# A minibinder against a TetR family regulator

A phenylalanine in one of the target's helices sits at the centre of this site, with a mostly nonpolar patch to one side, an acidic loop to the other, and arginines nearby. The target is a putative TetR family transcriptional regulator from Rhodococcus wratislaviensis. All structures and binding effects here are predictions from modelled interfaces, not measurements.

Target: MMRAKRSDATRNRDRILTVAVEVFTADGLDASMDSIARSAGVGNATLYRHFPSREALIMAAYEHEVDVLAGSAEGLLKTDAPLEAMRRWMWQYIDYVATKRGMAEVLRHVASGQDDFFNPTREKLLEAMRTLLDAGMTAGAFRTDVNAKQLFQVTTAVCLASDDSEWKEHSRKIMAVFLDGLVLRP

Starting binder: MDFNEALSDRDATPDDFRELARAVREEMRRVSNGEDGGMSEDERDQRFDMLMLMLFAAQAKAQ

Co-folded model of the target and the binder:
Amino acid sequence: MMRAKRSDATRNRDRILTVAVEVFTADGLDASMDSIARSAGVGNATLYRHFPSREALIMAAYEHEVDVLAGSAEGLLKTDAPLEAMRRWMWQYIDYVATKRGMAEVLRHVASGQDDFFNPTREKLLEAMRTLLDAGMTAGAFRTDVNAKQLFQVTTAVCLASDDSEWKEHSRKIMAVFLDGLVLRP
Amino acid sequence: MDFNEALSDRDATPDDFRELARAVREEMRRVSNGEDGGMSEDERDQRFDMLMLMLFAAQAKAQ
């Protein structure tokens, strides 16, 4: 009855990172390591042992968000047809952009000290999108003349088109139209 | 324009940040169109993603 299971240390780390995203989104540059430790239910010493600086925690929290999003693609394909898997992944991508908006100030400060901050995370998301697109093309569900980079570019552009409080809903509506266009029609 | 310096201006008004967001969007357009003085594709993608964070920050400060 043994199953593959993350260790208690890994679950603790994931909980800290989830709380960190929430606190950085809410408090921005004012977010403190102490408040993150309290919200996560860990001592300060435990937090600093995992993340020796605020910058390390910011980087890890962002990378965690990317890893969760990128890692979800295969699971979605196990439970959904390719079009529905792509739709659900796209909705998660829009939520990820919302997180990026909320963390923009803290991420900007960390990223300016790194030459290679964005490209590894961008590649993970592109590979996830490629996995979804390939599954749909293999199943005969998607057109074959659109690649993952083009789809990534249009999704990003849609998310950037509006900055009002309804931008996520607007993005979902516009992306629904593009997803309809992805469908291979008889 | 140094967008990081502009984002840190404590005297800037919401209208200043709206103007900054417009300037950041124009720079994003230039980078997307290859008007970047010979950057590699990886360098262009890095610059675009950094500009996106600057855009989000400017938009938040404009509200």
């Amino acid at each position: 009855m043994m199953r593959a299971k993350r260790s208690d240390a890994t679950r603790n780390r994931d909980r800290i990172l989830t709380v960190a995203v929430e606190v950085f989104t809410a408090d921005g540059l004012d977010a403190s390591m102490d408040s993150i430790a309290r919200s996560a239910g860990v001592g300060n010493a435990t937090l600093y042992r995992h993340f020796p600086s605020r910058e390390a925690l910011i980087m890890a929290a962002y990378e965690h968000e990317v890893d969760v999003l990128a890692g979800s693609a295969e699971g979605l394909l196990k439970t959904d047809a390719p079009l529905e898997a792509m739709r659900r992944w796209m909705w998660q991508y829009i939520d990820y952009v919302a997180t990026k908006r909320g963390m923009a100030e803290v991420l900007r400060h960390v990223a300016s000290g790194q030459d290679d901050f964005f490209n590894p995370t961008r590649e993970k998301l592109l590979e996830a999108m490629r996995t979804l697109l390939d599954a749909g093309m293999t199943a005969g569900a998607f057109r074959t003349d659109v690649n993952a980079k083009q789809l990534f570019q249009v999704t990003t552009a849609v998310c950037l088109a509006s900055d009002d409080s309804e931008w996520k809903e607007h993005s979902r509506k516009i992306m629904a139209v593009f997803l309809d266009g992805l469908v291979l029609r008889p | 324009m140094d967008f990081n310096e502009a984002l840190s201006d404590r005297d800037a008004t919401p209208d200043d940040f709206r103007e900054l967001a417009r300037a950041v969007r124009e720079e994003m357009r230039r980078v997307s169109n290859g008007e970047d003085g010979g950057m590699s594709e990886d360098e262009r993608d890095q610059r675009f993603d950094m500009l996106m964070l600057m855009l989000f920050a400017a938009q938040a400060k404009a509200q």

The 63-residue binder lays its third helix across that phenylalanine, F118, and mutations are in this helix unless noted. Residues numbered 97 and above belong to the target, and lower numbers to the binder. Each trial is made on, and compared with, the template, meaning the best design so far.

## Trial 1: L53->V/A57->I

L53 lies against K100, A104, L107, R108 and F118, while A57 touches only E105. The pair is predicted to strengthen binding and becomes the template. V53 keeps the leucine's partners except K100, and I57 spreads across A104, E105 and R108. The larger side chain at 57 probably covers more of the target helix, though the two contributions cannot be separated.

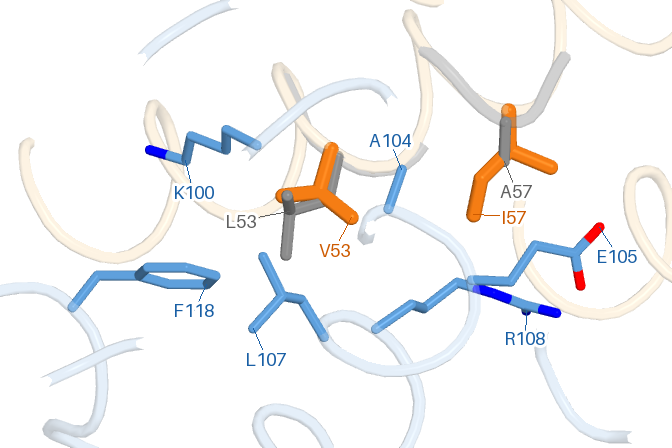
L53->V/A57->I near A104, E105, R108 and F118, with old side chains gray, new ones orange and target residues blue. Throughout, dashed lines are the polar contacts of just the one model drawn; only those that persist from model to model count as bonds in the text.

## Trial 2: F56->G/Q59->Y

F56 rests on K100, R101 and L160, and Q59 hydrogen bonds to R101 beside D163. This variant is predicted to bind far worse. Y59 finds new contacts, including a hydrogen bond to the L160 backbone, but G56 only grazes R101 and A104. Glycine probably leaves a hole where the ring was, and it also tends to destabilize helices.

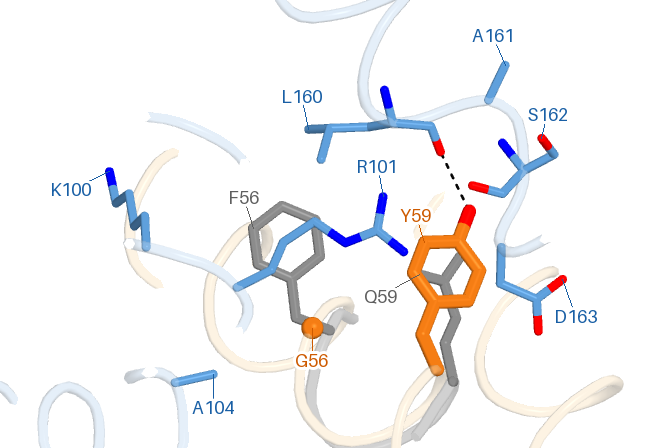
F56->G/Q59->Y with K100, R101, L160 and D163.

## Trial 3: R25->E/E41->G/V53->P

R25, in the second helix, hydrogen bonds to the L160 backbone, E41 pairs with K149, and V53 sits in the nonpolar patch. Predicted binding weakens sharply. Both polar links disappear, and P53 no longer reaches L107 or F118. Proline lacks the amide hydrogen a helix needs, so it is a likely contributor.

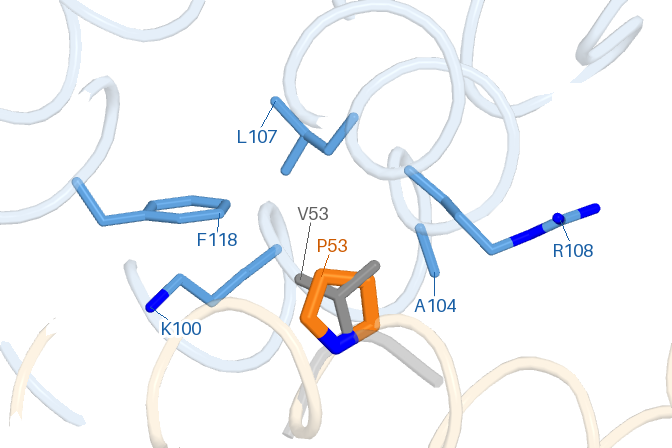
V53->P with A104, L107, R108 and F118.

## Trial 4: D42->S/V53->A/I57->T

D42 hydrogen bonds to N119 through its backbone, while V53 and I57 cover the target helix around A104 and R108. The result is predicted to bind worse. S42 adds a hydrogen bond to N119 and T57 makes one to the E105 backbone, but A53 touches only R108. The new polar contacts apparently fail to pay for the lost nonpolar packing.

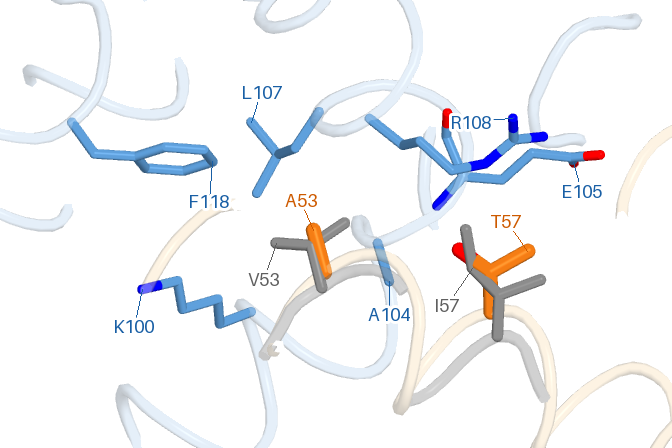
V53->A/I57->T with A104, E105, L107, R108 and F118.

## Trial 5: M50->F/F56->N

M50 contacts R108, A111 and F118, and F56 covers K100, R101 and L160. Together the mutations are predicted to weaken binding greatly. The model cannot place this binder reliably, so there are no contacts to interpret. A rigid ring may crowd position 50, and asparagine is a small, polar substitute at 56.

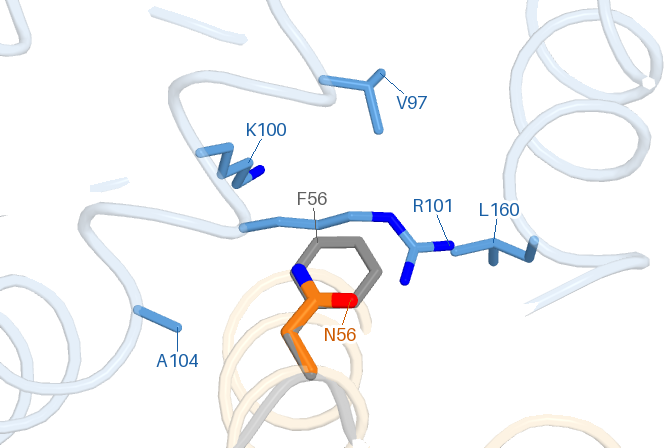
F56->N laid onto the template's pose, near K100, R101 and L160.

## Trial 6: D45->Y/Q46->R/F56->L

D45 forms a salt bridge with R122, Q46 lies along D115 and D116 and hydrogen bonds to F118 and N119, and F56 reaches L160. The triple mutant is predicted to bind much worse. Y45 still touches R122 but cannot pair with its charge, R46 trades the hydrogen bonds for a salt bridge to D116, and L56 falls short of L160. Any of these losses could matter.

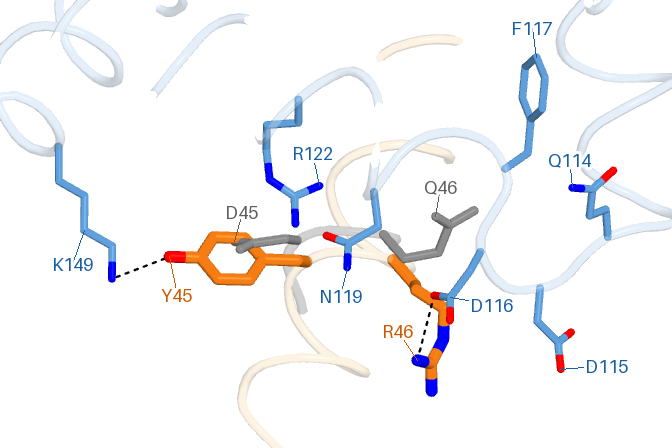
D45->Y/Q46->R with D115, D116, N119 and R122.

## Trial 7: Q46->N/Q59->E

Q46 sits against the acidic loop, and Q59 lies between R101 and D163. Predicted binding is essentially unchanged, and the template stays. The shorter N46 keeps the amide and hydrogen bonds to the backbone of D115, F117 and F118. E59 gains a salt bridge with R101 but brings its charge close to D163, effects that may cancel.

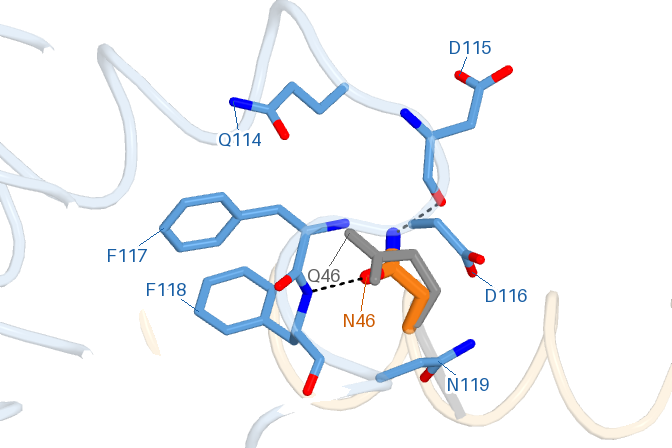
Q46->N with D115, D116, F117 and F118.

## Trial 8: D42->E/Q59->E

D42 meets N119 through its backbone, and Q59 hydrogen bonds to R101. This time the design is predicted to bind far worse, with no dependable binding geometry. Since E59 was tolerated alongside N46, suspicion falls on E42, although the known contacts do not explain why a slightly longer acid should cost so much.

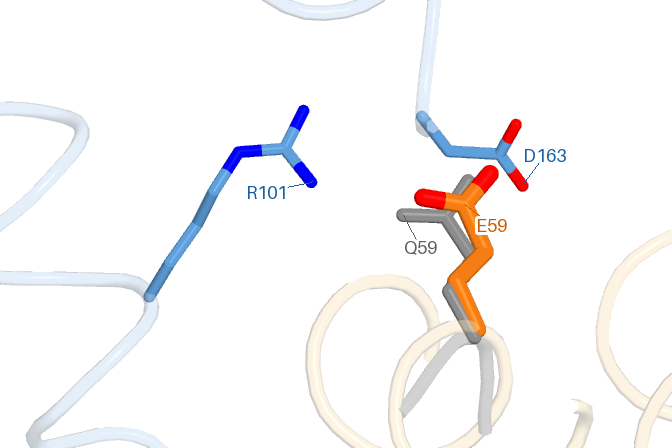
Q59->E laid onto the template's pose, with R101 and D163.

## Trial 9: Q46->Y/D49->P/M52->Q

Q46 holds the loop, D49 lies on F118 and pairs with R122, and M52 touches K100 and L160. The combination is predicted to weaken binding severely, and its placement is uncertain. Proline at 49 removes the charge and probably distorts the helix, but the other mutations also give up an amide and a nonpolar side chain.

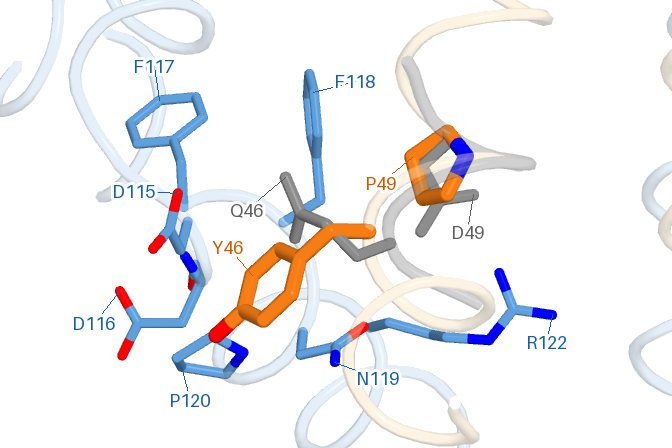
Q46->Y/D49->P laid onto the template's pose, near D116, F118, N119 and R122.

## Trial 10: F56->H/I57->L

F56 spans K100, R101 and L160, next to I57 on A104, E105 and R108. The model predicts far worse binding. H56 retains only R101, L57 loses A104, and the nearby Q59–R101 and K61–E105 links vanish. Histidine's smaller, more polar ring seems a poor match for the surface that phenylalanine covers.

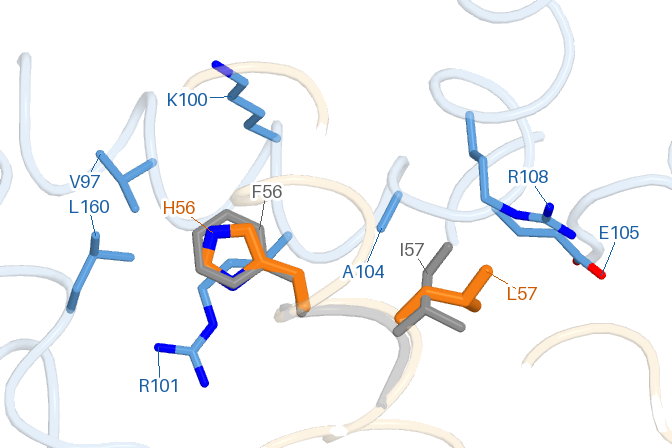
F56->H/I57->L with K100, R101, A104, E105 and L160.

## Trial 11: E41->L/D49->Y

Both acids form salt bridges, E41 with K149 and D49 with R122. Replacing them is predicted to weaken binding drastically, and no convincing complex emerges. Neither new residue can pair with a positive charge, and tyrosine may be too bulky for the space beside F118.

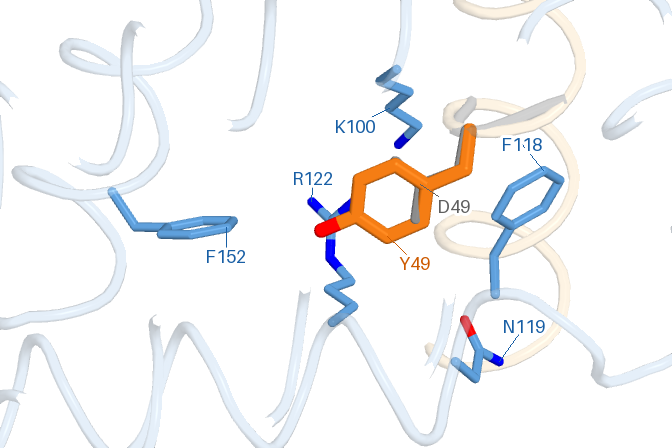
D49->Y laid onto the template's pose, near F118 and R122.

## Trial 12: Q46->Y/M50->T

Q46 hydrogen bonds to F118 and N119, and M50 lies over R108, A111 and F118. The variant is predicted to bind worse. Y46 stays against the loop but hydrogen bonds to the A111 and Q114 backbone instead, while T50 hardly reaches F118. Thinner cover of that ring and the shifted hydrogen bonds are both plausible costs.

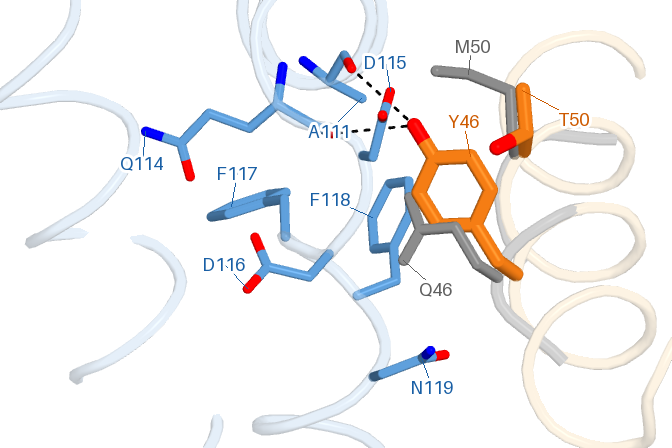
Q46->Y/M50->T with A111, Q114, D116 and F118.

## Trial 13: Q46->I/F56->A/I57->L

Q46 engages the loop, while F56 and I57 lie on the target helix between K100 and R108. Binding is predicted to be much weaker, and the model settles on no trustworthy arrangement. Isoleucine's side chain cannot hydrogen bond and alanine cannot fill a ring's place, so the interface probably suffers at both ends.

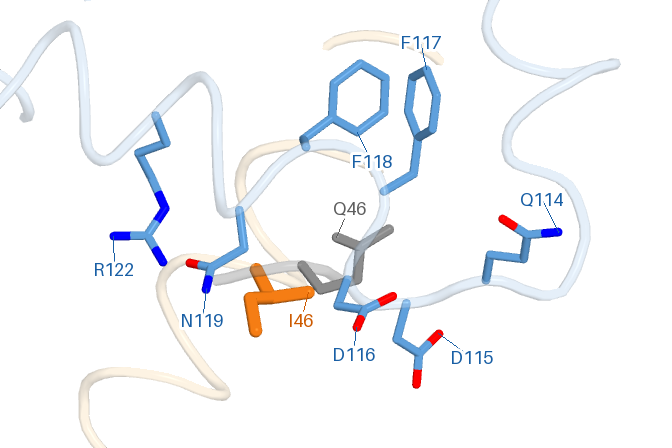
Q46->I with D115, D116, F118 and N119.

## Trial 14: N4->V/E41->M/Q46->E

N4, in the first helix, hydrogen bonds to R108, E41 pairs with K149, and Q46 lies against D115 and D116. This set is predicted to bind far worse, again without a reliable pose. Glutamate at 46 would bring negative charge to an already acidic loop and cannot donate hydrogen bonds as glutamine does. The lost polar groups at 4 and 41 may add to the cost.

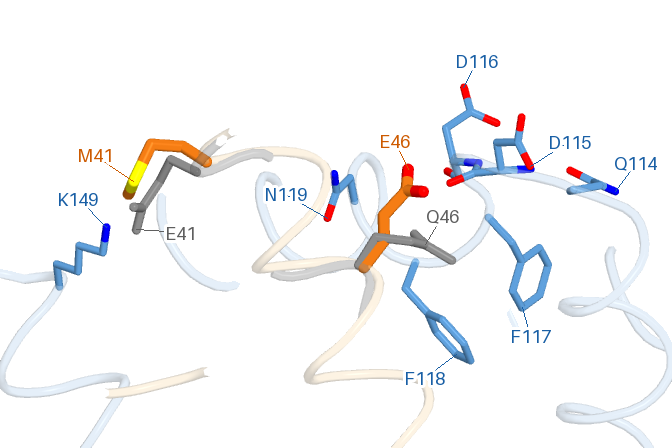
E41->M/Q46->E laid onto the template's pose, near D115, D116 and K149.

## Trial 15: Q46->N/M50->L/I57->E

Q46 meets the loop, M50 touches R108, A111 and F118, and I57 covers A104, E105 and R108. These mutations are predicted to strengthen binding, and the design becomes the template. N46 hydrogen bonds to the D115, F117 and F118 backbone, L50 rests on F118, and E57 forms a salt bridge with R108 despite the nearby charge of E105. N4 also gains a hydrogen bond to S112. The salt bridge is an attractive explanation, given that N46 brought no net gain in trial 7, but no variant isolates it.

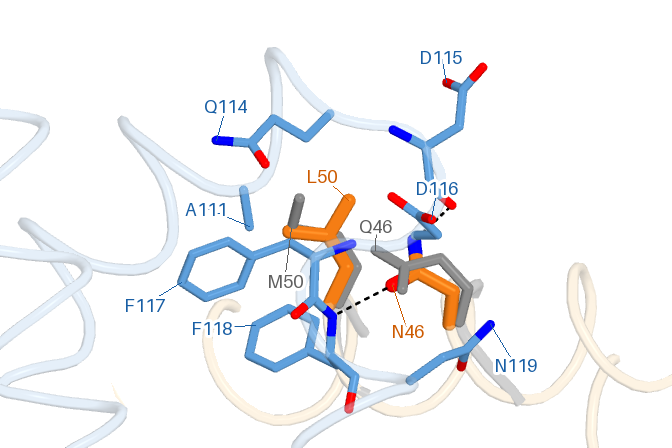
Q46->N/M50->L with A111, D115, F117 and F118.

## Trial 16: L7->F/E41->V/F56->Y

L7, in the first helix, touches R108, E41 pairs with K149, and F56 now contacts V97 as well as K100, R101 and L160. The variant is predicted to bind about as well as the template, which is retained. F7 stays on R108, V41 makes no lasting contact, and Y56 keeps R101 and L160. This suggests that a six-membered aromatic ring suffices at 56 and that the K149 salt bridge is dispensable here.

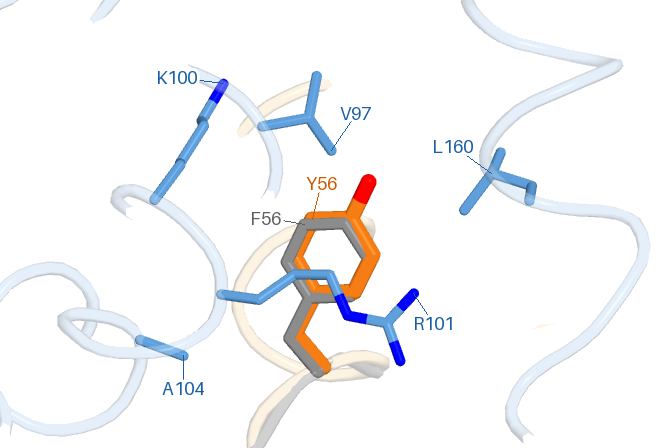
F56->Y with V97, K100, R101 and L160.

## The final design

The best design comes from trial 15. It carries Q46->N/M50->L/L53->V/A57->E relative to the start and is predicted to bind far better, with a confidently modelled interface.

Final binder: MDFNEALSDRDATPDDFRELARAVREEMRRVSNGEDGGMSEDERDNRFDLLMVMLFEAQAKAQ

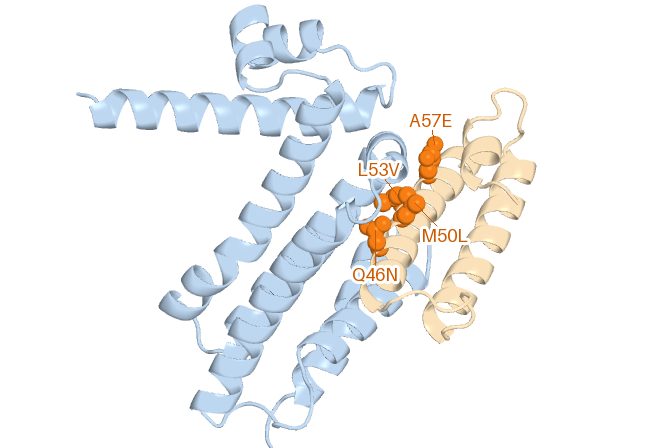
The whole final complex, with the target pale blue, the binder pale orange and side chains that differ from the start as orange spheres.

## What this target wants

The predictions favor an unbroken third helix with a nonpolar face: leucine or methionine at 50 on F118, valine at 53 against A104, L107 and F118, and phenylalanine or tyrosine at 56 between R101 and L160. Around this face they favor a neutral amide at 46 to hydrogen bond with the target's backbone, and aspartates at 45 and 49 facing R122. Position 57 does well with glutamate paired to R108, or with isoleucine packed there. Position 41 appears more forgiving, as does 59 toward glutamate.

Because the mutations came in groups, the warnings are inferences. The predictions argue against proline or glycine within the binding helix, alanine at 53, smaller or nonaromatic residues at 56, threonine or phenylalanine at 50, charged or hydrophobic side chains at 46, and possibly glutamate at 42.